The target is an IS110 family transposase from Bacillaceae.

Target sequence: MVANHEMEWIIGQYEQIETALEEISVKMRELAQEIEAYQHLISIPSISEETVCDLLAETGPLTSYSHPRQLIKLAGLTLRENSSGQHQGRKSLSKRGRRGLRALLFRAVFPLIRNNQVFSDLYTYYISRSENPLKKKEAMVVLCSKLLKIFWGVSHHKVAFDAERMRNDCRPLQAKSPLAS

Starting binder sequence: DRRTRQLYALMRIRLVLRRMRREVERGEPASRRNIRALARFVREFARASGGENPELIRRLERLVRDLDEAQRR

Computed backbone of the complex, before any changes:
């Protein structure tokens, strides 16, 4: 029987790829220890190191973006305000955002909704608010945008993630003020 | 700064290698698009290294050549 040399070739490619992944992981770990911005990003509760690496691979250095709106546009996360009218005949640049970055953010937000209290509270608020509740996918887009803003802020301000500060910066989570303040 | 550029290039290499691993895991050869992307990011890593990491760069360049040759037959 003709041997499966196409299969042997594919197995060989797999082995070469795995070896390369192992080698670059060692070097990445060395470099990452020296980069403060990276250490701050991995401080976000319920975010994996894999997610941070994949995000940075798509975006490049977060400090190269002067506003988080640039990242949101890159990811194609702008909720359309172009109702039918003026923008119907034009292609939106947000549809041209990086598909990989958008998919990554959606995958990252699922564990956050389950395991990060700030994100859980925001999600619940958006889908259950009495006026204009969001559909689940719309709420996911908003949370992906929030996640990008957090990544940008942690990197630019060179601070670790702070759930209390983040909660105070989210207007919906502020709506229930104490009786006297 | 130089080490940050090295790390980012490696992150991109990692992302592409994982895409190619998924293709190979499905029984497909690595796609031309991913091989070209890998080549670009390996060059980016080499530039960011400025003479550092010669052994790793050489091995990554060999991988790109091997994958490209396999694709062409």
């Amino acid at each position: 029987m003709v041997a499966n040399h196409e299969m042997e070739w594919i197995i060989g490619q797999y082995e070469q790829i795995e070896t390369a992944l192992e080698e670059i992981s060692v070097k990445m770990r060395e470099l990452a220890q020296e980069i403060e911005a990276y250490q701050h990003l991995i401080s976000i509760p319920s975010i994996s190191e894999e997610t941070v690496c994949d995000l940075l691979a798509e975006t490049g250095p977060l400090t190269s973006y002067s506003h988080p709106r640039q990242l949101i546009k890159l990811a194609g996360l702008t909720l359309r305000e172009n109702s039918s009218g003026q923008h119907q005949g034009r292609k939106s640049l947000s549809k041209r955002g990086r598909r990989g970055l958008r998919a990554l953010l959606f995958r990252a937000v699922f564990p956050l909704i389950r395991n990060n209290q700030v994100f859980s509270d925001l999600y619940t608020y958006y889908i259950s608010r009495s006026e204009n509740p969001l559909k689940k996918k719309e709420a996911m887009v908003v949370l992906c945008s929030k996640l990008l803003k957090i990544f940008w802020g942690v990197s630019h301000h060179k601070v670790a993630f702070d759930a209390e500060r983040m909660r105070n910066d989210c207007r919906p989570l502020q709506a229930k003020s104490p009786l006297a303040s | 700064d130089r080490r940050t550029r090295q790390l980012y290039a490696l992150m991109r290499i990692r992302l592409v290698l994982r895409r190619m691993r998924r293709e190979v895991e499905r029984g497909e050869p690595a796609s031309r698009r991913n091989i070209r992307a890998l080549a670009r990011f390996v060059r980016e890593f080499a530039r960011a290294s400025g003479g550092e990491n010669p052994e790793l760069i050489r091995r990554l360049e060999r991988l790109v050549r091997d994958l490209d040759e396999a694709q062409r037959r």

All structures and binding effects described here come from computation, not measurement.

## Step 1: R18L

Binder Arg18, in helix 1, lies against target Leu21 and forms salt bridges with Glu50 and Asp54. R18L is evaluated for its effect on binding, and the predicted call is neutral. Leucine keeps only the Leu21 contact. The bridges seem dispensable here, perhaps because binder Arg14 still engages this acidic patch. The starting design remains the incumbent.

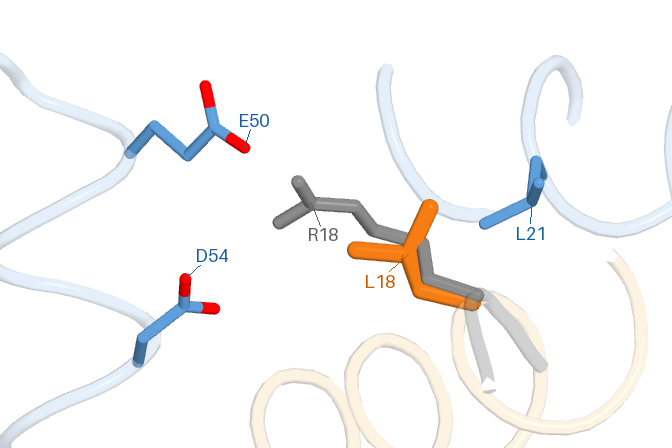
R18L beside target Leu21, Glu50 and Asp54, with the old side chain gray, the new one orange and target residues blue. Throughout, dashed lines are the polar contacts of just the one model drawn; the text follows the consensus of the predictions, so the two can differ.

## Step 2: M20G+L60K+A70G

Binder Met20, in helix 1, touches target Ile17, while Leu60 and Ala70, in binder helix 3, meet target Ile24 and Trp9. Relative to the incumbent, predicted binding deteriorates sharply. The glycines only graze their partners, Lys60 has no stable contact, and binder Asn53 loses its hydrogen bond to target Lys27. Lost nonpolar surface and glycine's tendency to loosen helices may both contribute, but no mutation can be singled out. The set is dropped.

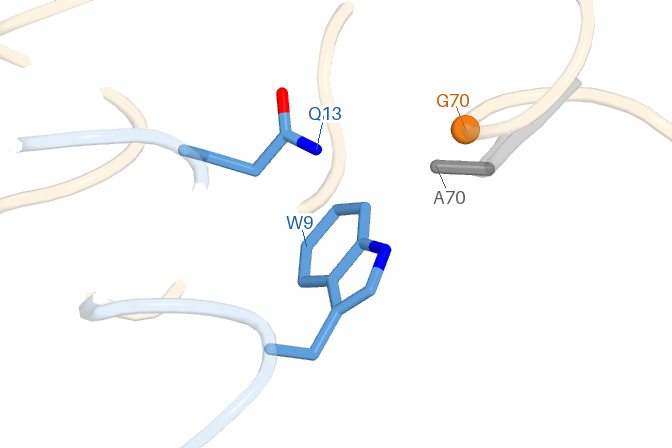
A70G beside target Trp9 and Gln13.

## Step 3: P29H

P29H changes a binder loop proline that brushes target Gln13. Predicted affinity is maintained. Histidine makes a hydrogen bond to target Glu6, which may gain little over bonding with water. The incumbent stands.

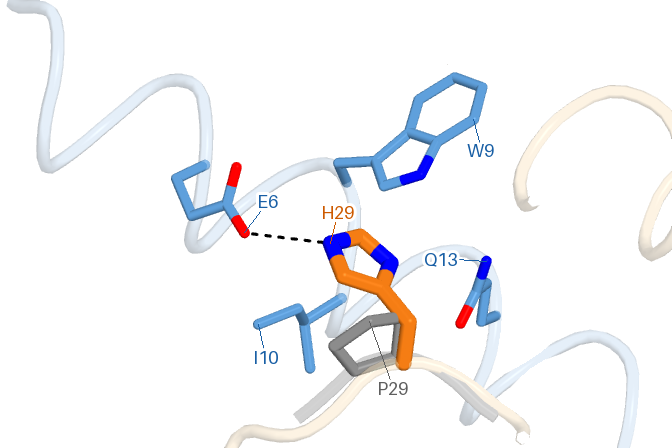
P29H with target Glu6, Trp9, Ile10 and Gln13.

## Step 4: L60E+D66N+L67A

In binder helix 3, Leu60 touches target Ile24, Asp66 hydrogen-bonds to target Gln16, and Leu67 rests on target Gln13. The computed call on binding is neutral, and the set is not kept. Glu60 still reaches Ile24, despite sitting near the like charge of target Glu23. Asn66 preserves the hydrogen bond, while Ala67 scarcely reaches Gln13. These positions appear fairly tolerant.

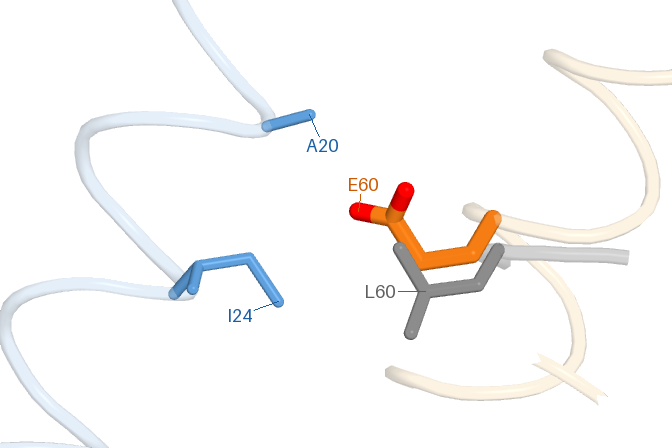
L60E beside target Ala20 and Ile24.

## Step 5: R3Y+R14F+A30G

Binder Arg3 touches target Leu31 and pairs with Glu34. Binder Arg14, also in helix 1, lies across target Ile24 and Met28 and pairs with Asp54. The backbone of binder loop residue Ala30 hydrogen-bonds to target Gln13. With these mutations, modelled binding persists essentially unchanged.

Tyr3 keeps Leu31, Phe14 adds target Leu21, and the salt bridges and backbone bond disappear. Added nonpolar contact may offset the polar losses. None of the mutations is carried forward.

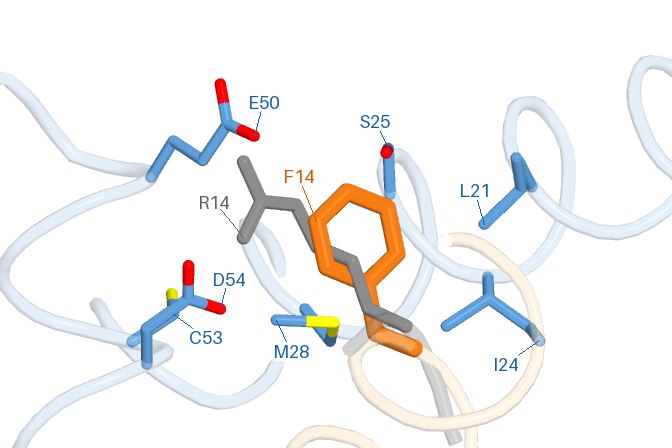
R14F among target Leu21, Ile24, Met28, Glu50 and Asp54.

## Step 6: R12Q

R12Q replaces a binder helix 1 arginine that leans on target Ala57. Expected affinity holds level, so Arg12 stays. Glutamine only skims target Arg96, and nearby binder residues both gain and lose contacts, possibly with no net effect.

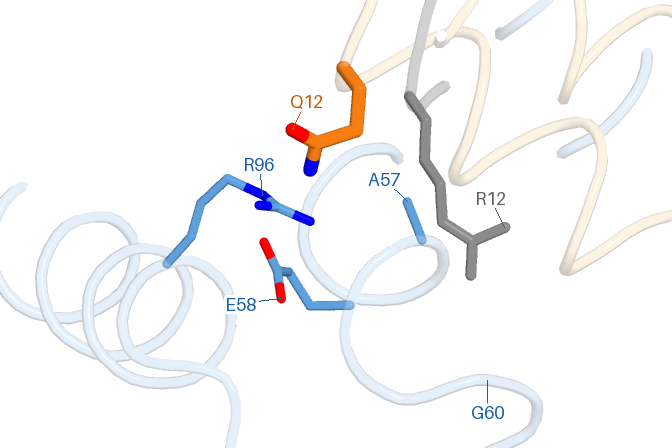
R12Q with target Ala57, Glu58, Gly60 and Arg96.

## Step 7: R18F

R18F returns to the binder arginine that meets target Leu21, Glu50 and Asp54. The predicted effect on binding is neutral. Like leucine, phenylalanine retains Leu21 without the bridges, and binder Arg14 now touches Glu50. A larger hydrophobic group apparently offers no advantage, and the incumbent stands.

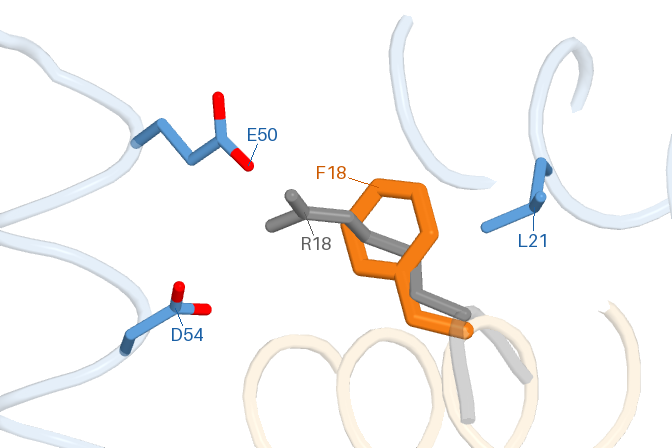
R18F beside target Leu21, Glu50 and Asp54.

## Step 8: R73K

The binder's C-terminal Arg73 rests against target Trp9. With R73K, computed binding stays about the same as the incumbent's. Lysine makes no lasting contact, suggesting that this terminal interaction contributes little. The mutation is not kept.

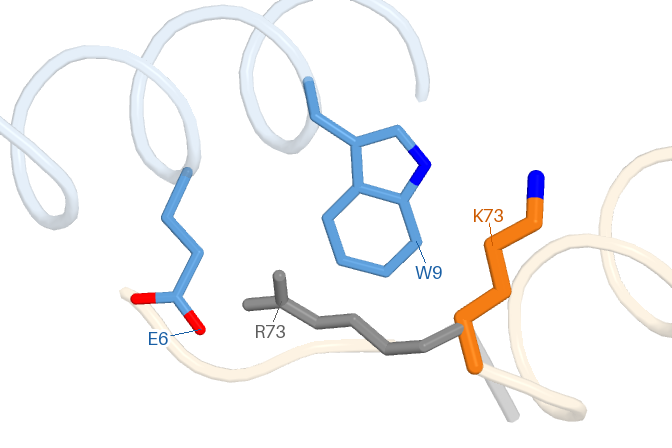
R73K near target Glu6 and Trp9.

## Step 9: M11Y

Binder Met11, in helix 1, sits among target Met28, Tyr38, Cys53, Leu56 and Ala57. With M11Y, predicted affinity is improved, and this design becomes the incumbent.

Tyrosine keeps Met28 and Ala57, trades the others for target Asp54 and Glu58, and hydrogen-bonds to Glu58. Binder Leu7 shifts from target Leu31 and Ile35 to Leu56 and Ala57. Tyrosine probably suits this boundary between nonpolar and acidic surface because its ring can cover the former while its hydroxyl bonds to the latter.

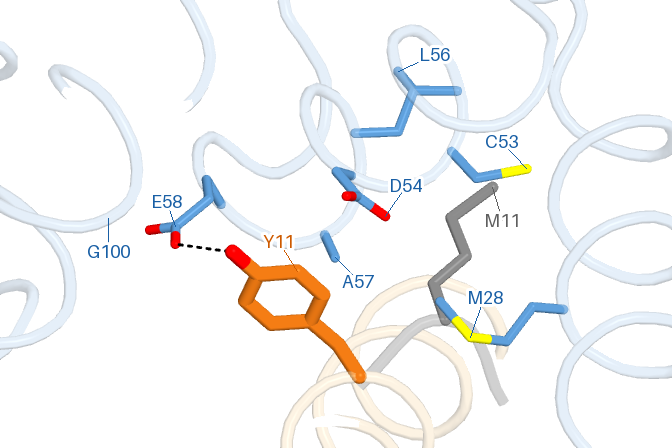
M11Y among target Met28, Cys53, Asp54, Leu56, Ala57 and Glu58.

## Step 10: R14Y+R18K+R19Q

In the incumbent's helix 1, Arg14 touches target Ile24 and Met28 and bridges to Glu50 and Asp54. Binder Arg18 touches target Leu21 and bridges to Glu50, while binder Arg19 sits near the like charge of target Arg96. With this set, predicted binding deteriorates, and it is dropped.

Tyr14 covers Leu21, Ile24 and Met28, Lys18 keeps only Leu21, and Gln19 has no persistent partner. None forms a salt bridge. Since replacing either Arg14 or Arg18 is tolerated in earlier steps, the likely cost is releasing the acidic patch from both positions at once, though the mutations are not separated.

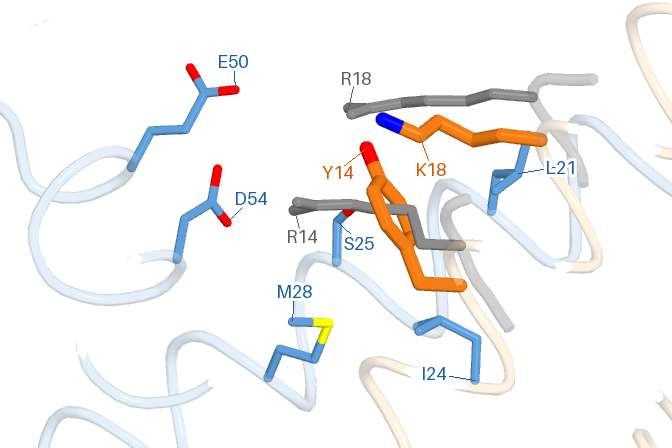
R14Y+R18K with target Leu21, Ile24, Met28, Glu50 and Asp54.

## Step 11: Y11L

Binder Tyr11 contacts target Met28, Asp54 and Ala57 and hydrogen-bonds to Glu58. Relative to the incumbent, modelled binding deteriorates with Y11L. Leucine settles against target Met28, Cys53, Leu56 and Ala57, much as methionine does, and binder Leu7 moves back. This supports the idea that tyrosine's reach and hydroxyl add something beyond hydrophobicity. Tyr11 stays.

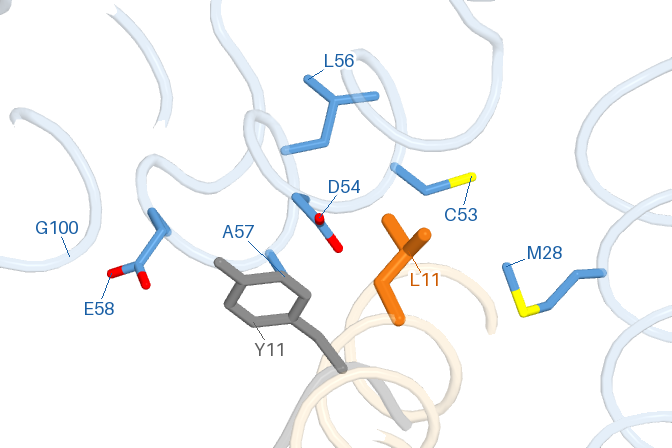
Y11L among target Met28, Cys53, Asp54, Leu56, Ala57 and Glu58.

## Step 12: R21K

R21K alters a binder helix 1 arginine that touches target Tyr14 and Leu21 and pairs with Glu18. Computed affinity is maintained. Lysine loses Leu21 but preserves Tyr14 and the salt bridge, so either long, positive side chain seems adequate. The incumbent keeps Arg21.

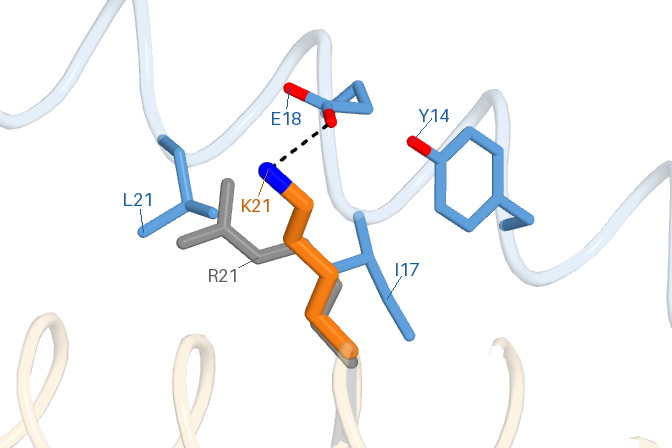
R21K with target Tyr14, Ile17, Glu18 and Leu21.

## Step 13: E28D

E28D shortens a binder loop residue that has no regular partner on the target. The predicted call on binding is neutral. Aspartate also stays clear and carries the same charge, which probably explains the result. The mutation is not adopted.

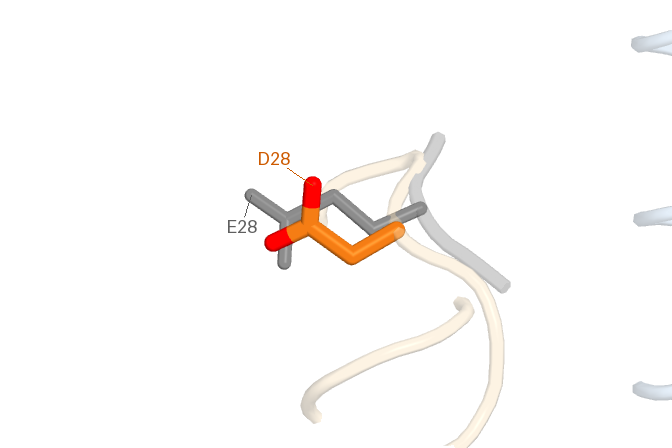
E28D, with no target residue close enough to draw.

## Step 14: L10V

Binder Leu10, in helix 1, nestles against target Ile24, Lys27 and Met28. With L10V, expected binding persists unchanged. Valine exchanges Lys27 for target Leu31, which binder Leu7 also regains. The smaller side chain apparently covers this nonpolar stretch about as well, and Leu10 stays.

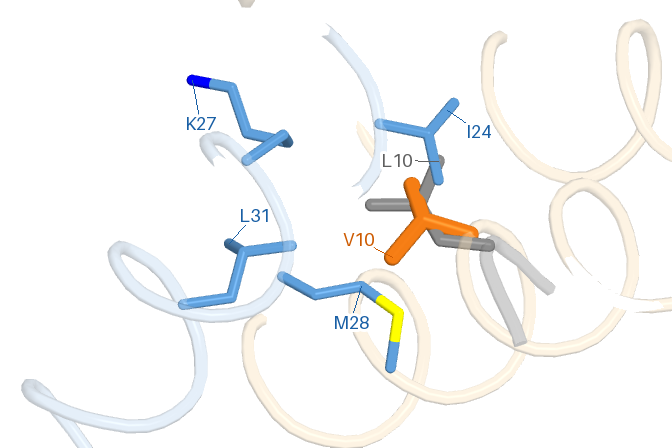
L10V among target Ile24, Lys27, Met28 and Leu31.

## Step 15: D66L

D66L replaces the binder helix 3 aspartate that hydrogen-bonds to target Gln16. Predicted affinity is maintained. Leucine lies against Gln16 without that bond, suggesting that a polar partner is optional here. The incumbent stands.

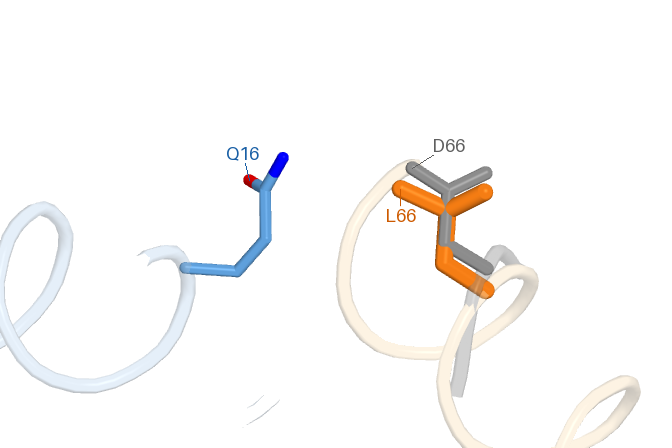
D66L beside target Gln16.

## Step 16: L17R

Binder Leu17, in helix 1, fits among target Ile17, Ala20 and Leu21. L17R is evaluated, and the computed call on binding is unfavorable. Arginine still touches Ile17 and Leu21 and hydrogen-bonds to the Ile17 backbone, but loses Ala20. Binder Arg18 and Arg21 also let go of Leu21. The new bond probably cannot repay placing a charge on nonpolar surface and disturbing its neighbors. Leu17 is retained.

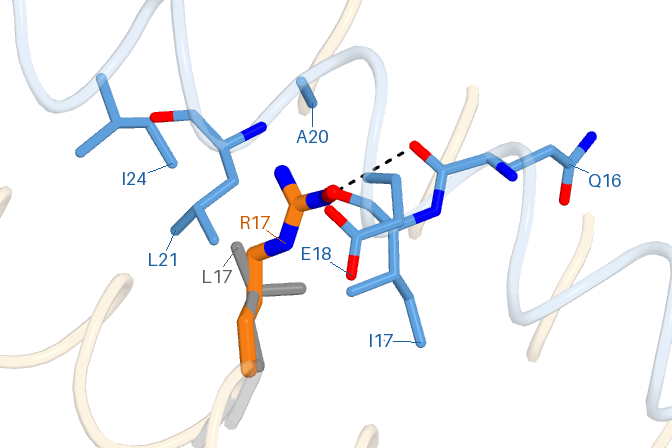
L17R among target Ile17, Ala20, Leu21 and Ile24.

## Step 17: R3V+R14K+M20A

In binder helix 1, Arg3 pairs with target Glu34, and Met20 now only grazes target Ile17. Binder Arg14 touches target Ile24 and Met28 while bridging to Glu50 and Asp54. Relative to the incumbent, predicted binding improves, and the whole set is kept.

Val3 meets target Leu31, Glu34 and Ile35. Lys14 keeps the bridges and Met28 while exchanging Ile24 for target Leu21, and Ala20 remains marginal. Elsewhere, binder Glu25 no longer sits near the like charge of target Glu18, though binder Ala30 and Leu60 lose their contacts. Better nonpolar coverage with the acidic patch still engaged is a plausible reason, but no single mutation can take the credit.

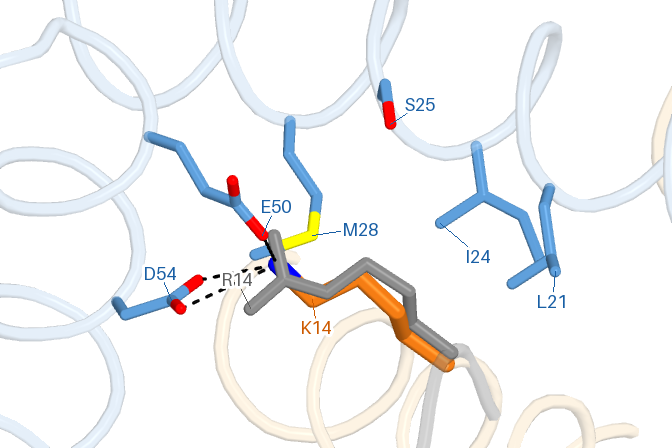
R14K with target Leu21, Ile24, Met28, Glu50 and Asp54.

## The resulting design

The best design carries R3V+M11Y+R14K+M20A. It is predicted to bind far better than the starting design, and its interface is modelled with confidence.

Final binder sequence: DRVTRQLYALYRIKLVLRRARREVERGEPASRRNIRALARFVREFARASGGENPELIRRLERLVRDLDEAQRR

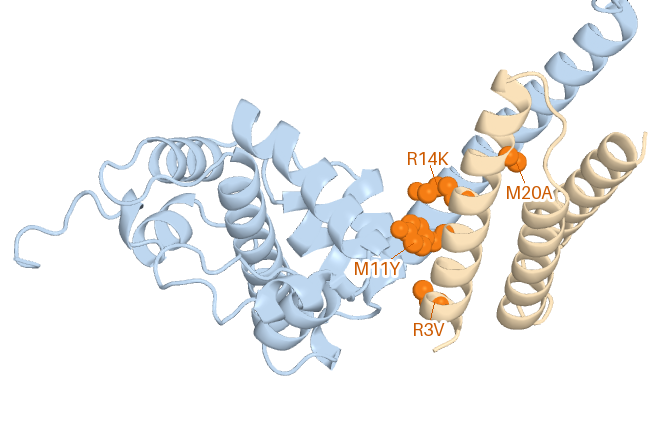
The whole final complex, with the target pale blue, the binder pale orange and the side chains of R3V+M11Y+R14K+M20A as orange spheres.

## What this target wants

The predictions favor a binder whose helix 1 lays nonpolar side chains at positions 3, 7, 10, 13 and 17 along target Ile17, Leu21, Ile24, Met28, Leu31 and Ile35. The clearest individual preference is tyrosine at binder position 11, reaching target Glu58, over methionine or leucine.

Beside that strip, they favor positive side chains facing the target's acids. At least one of binder positions 14 and 18 should bridge to the Glu50 and Asp54 patch, and arginine or lysine at binder position 21 can pair with target Glu18. The tested loop positions, the C-terminus and binder positions 66 and 67 tolerate change without evident gain.

The predictions argue against arginine at binder position 17 and, less directly, against losing the bridges from positions 14 and 18 together. They strongly disfavor combining helical glycines at binder positions 20 and 70 with lysine at 60.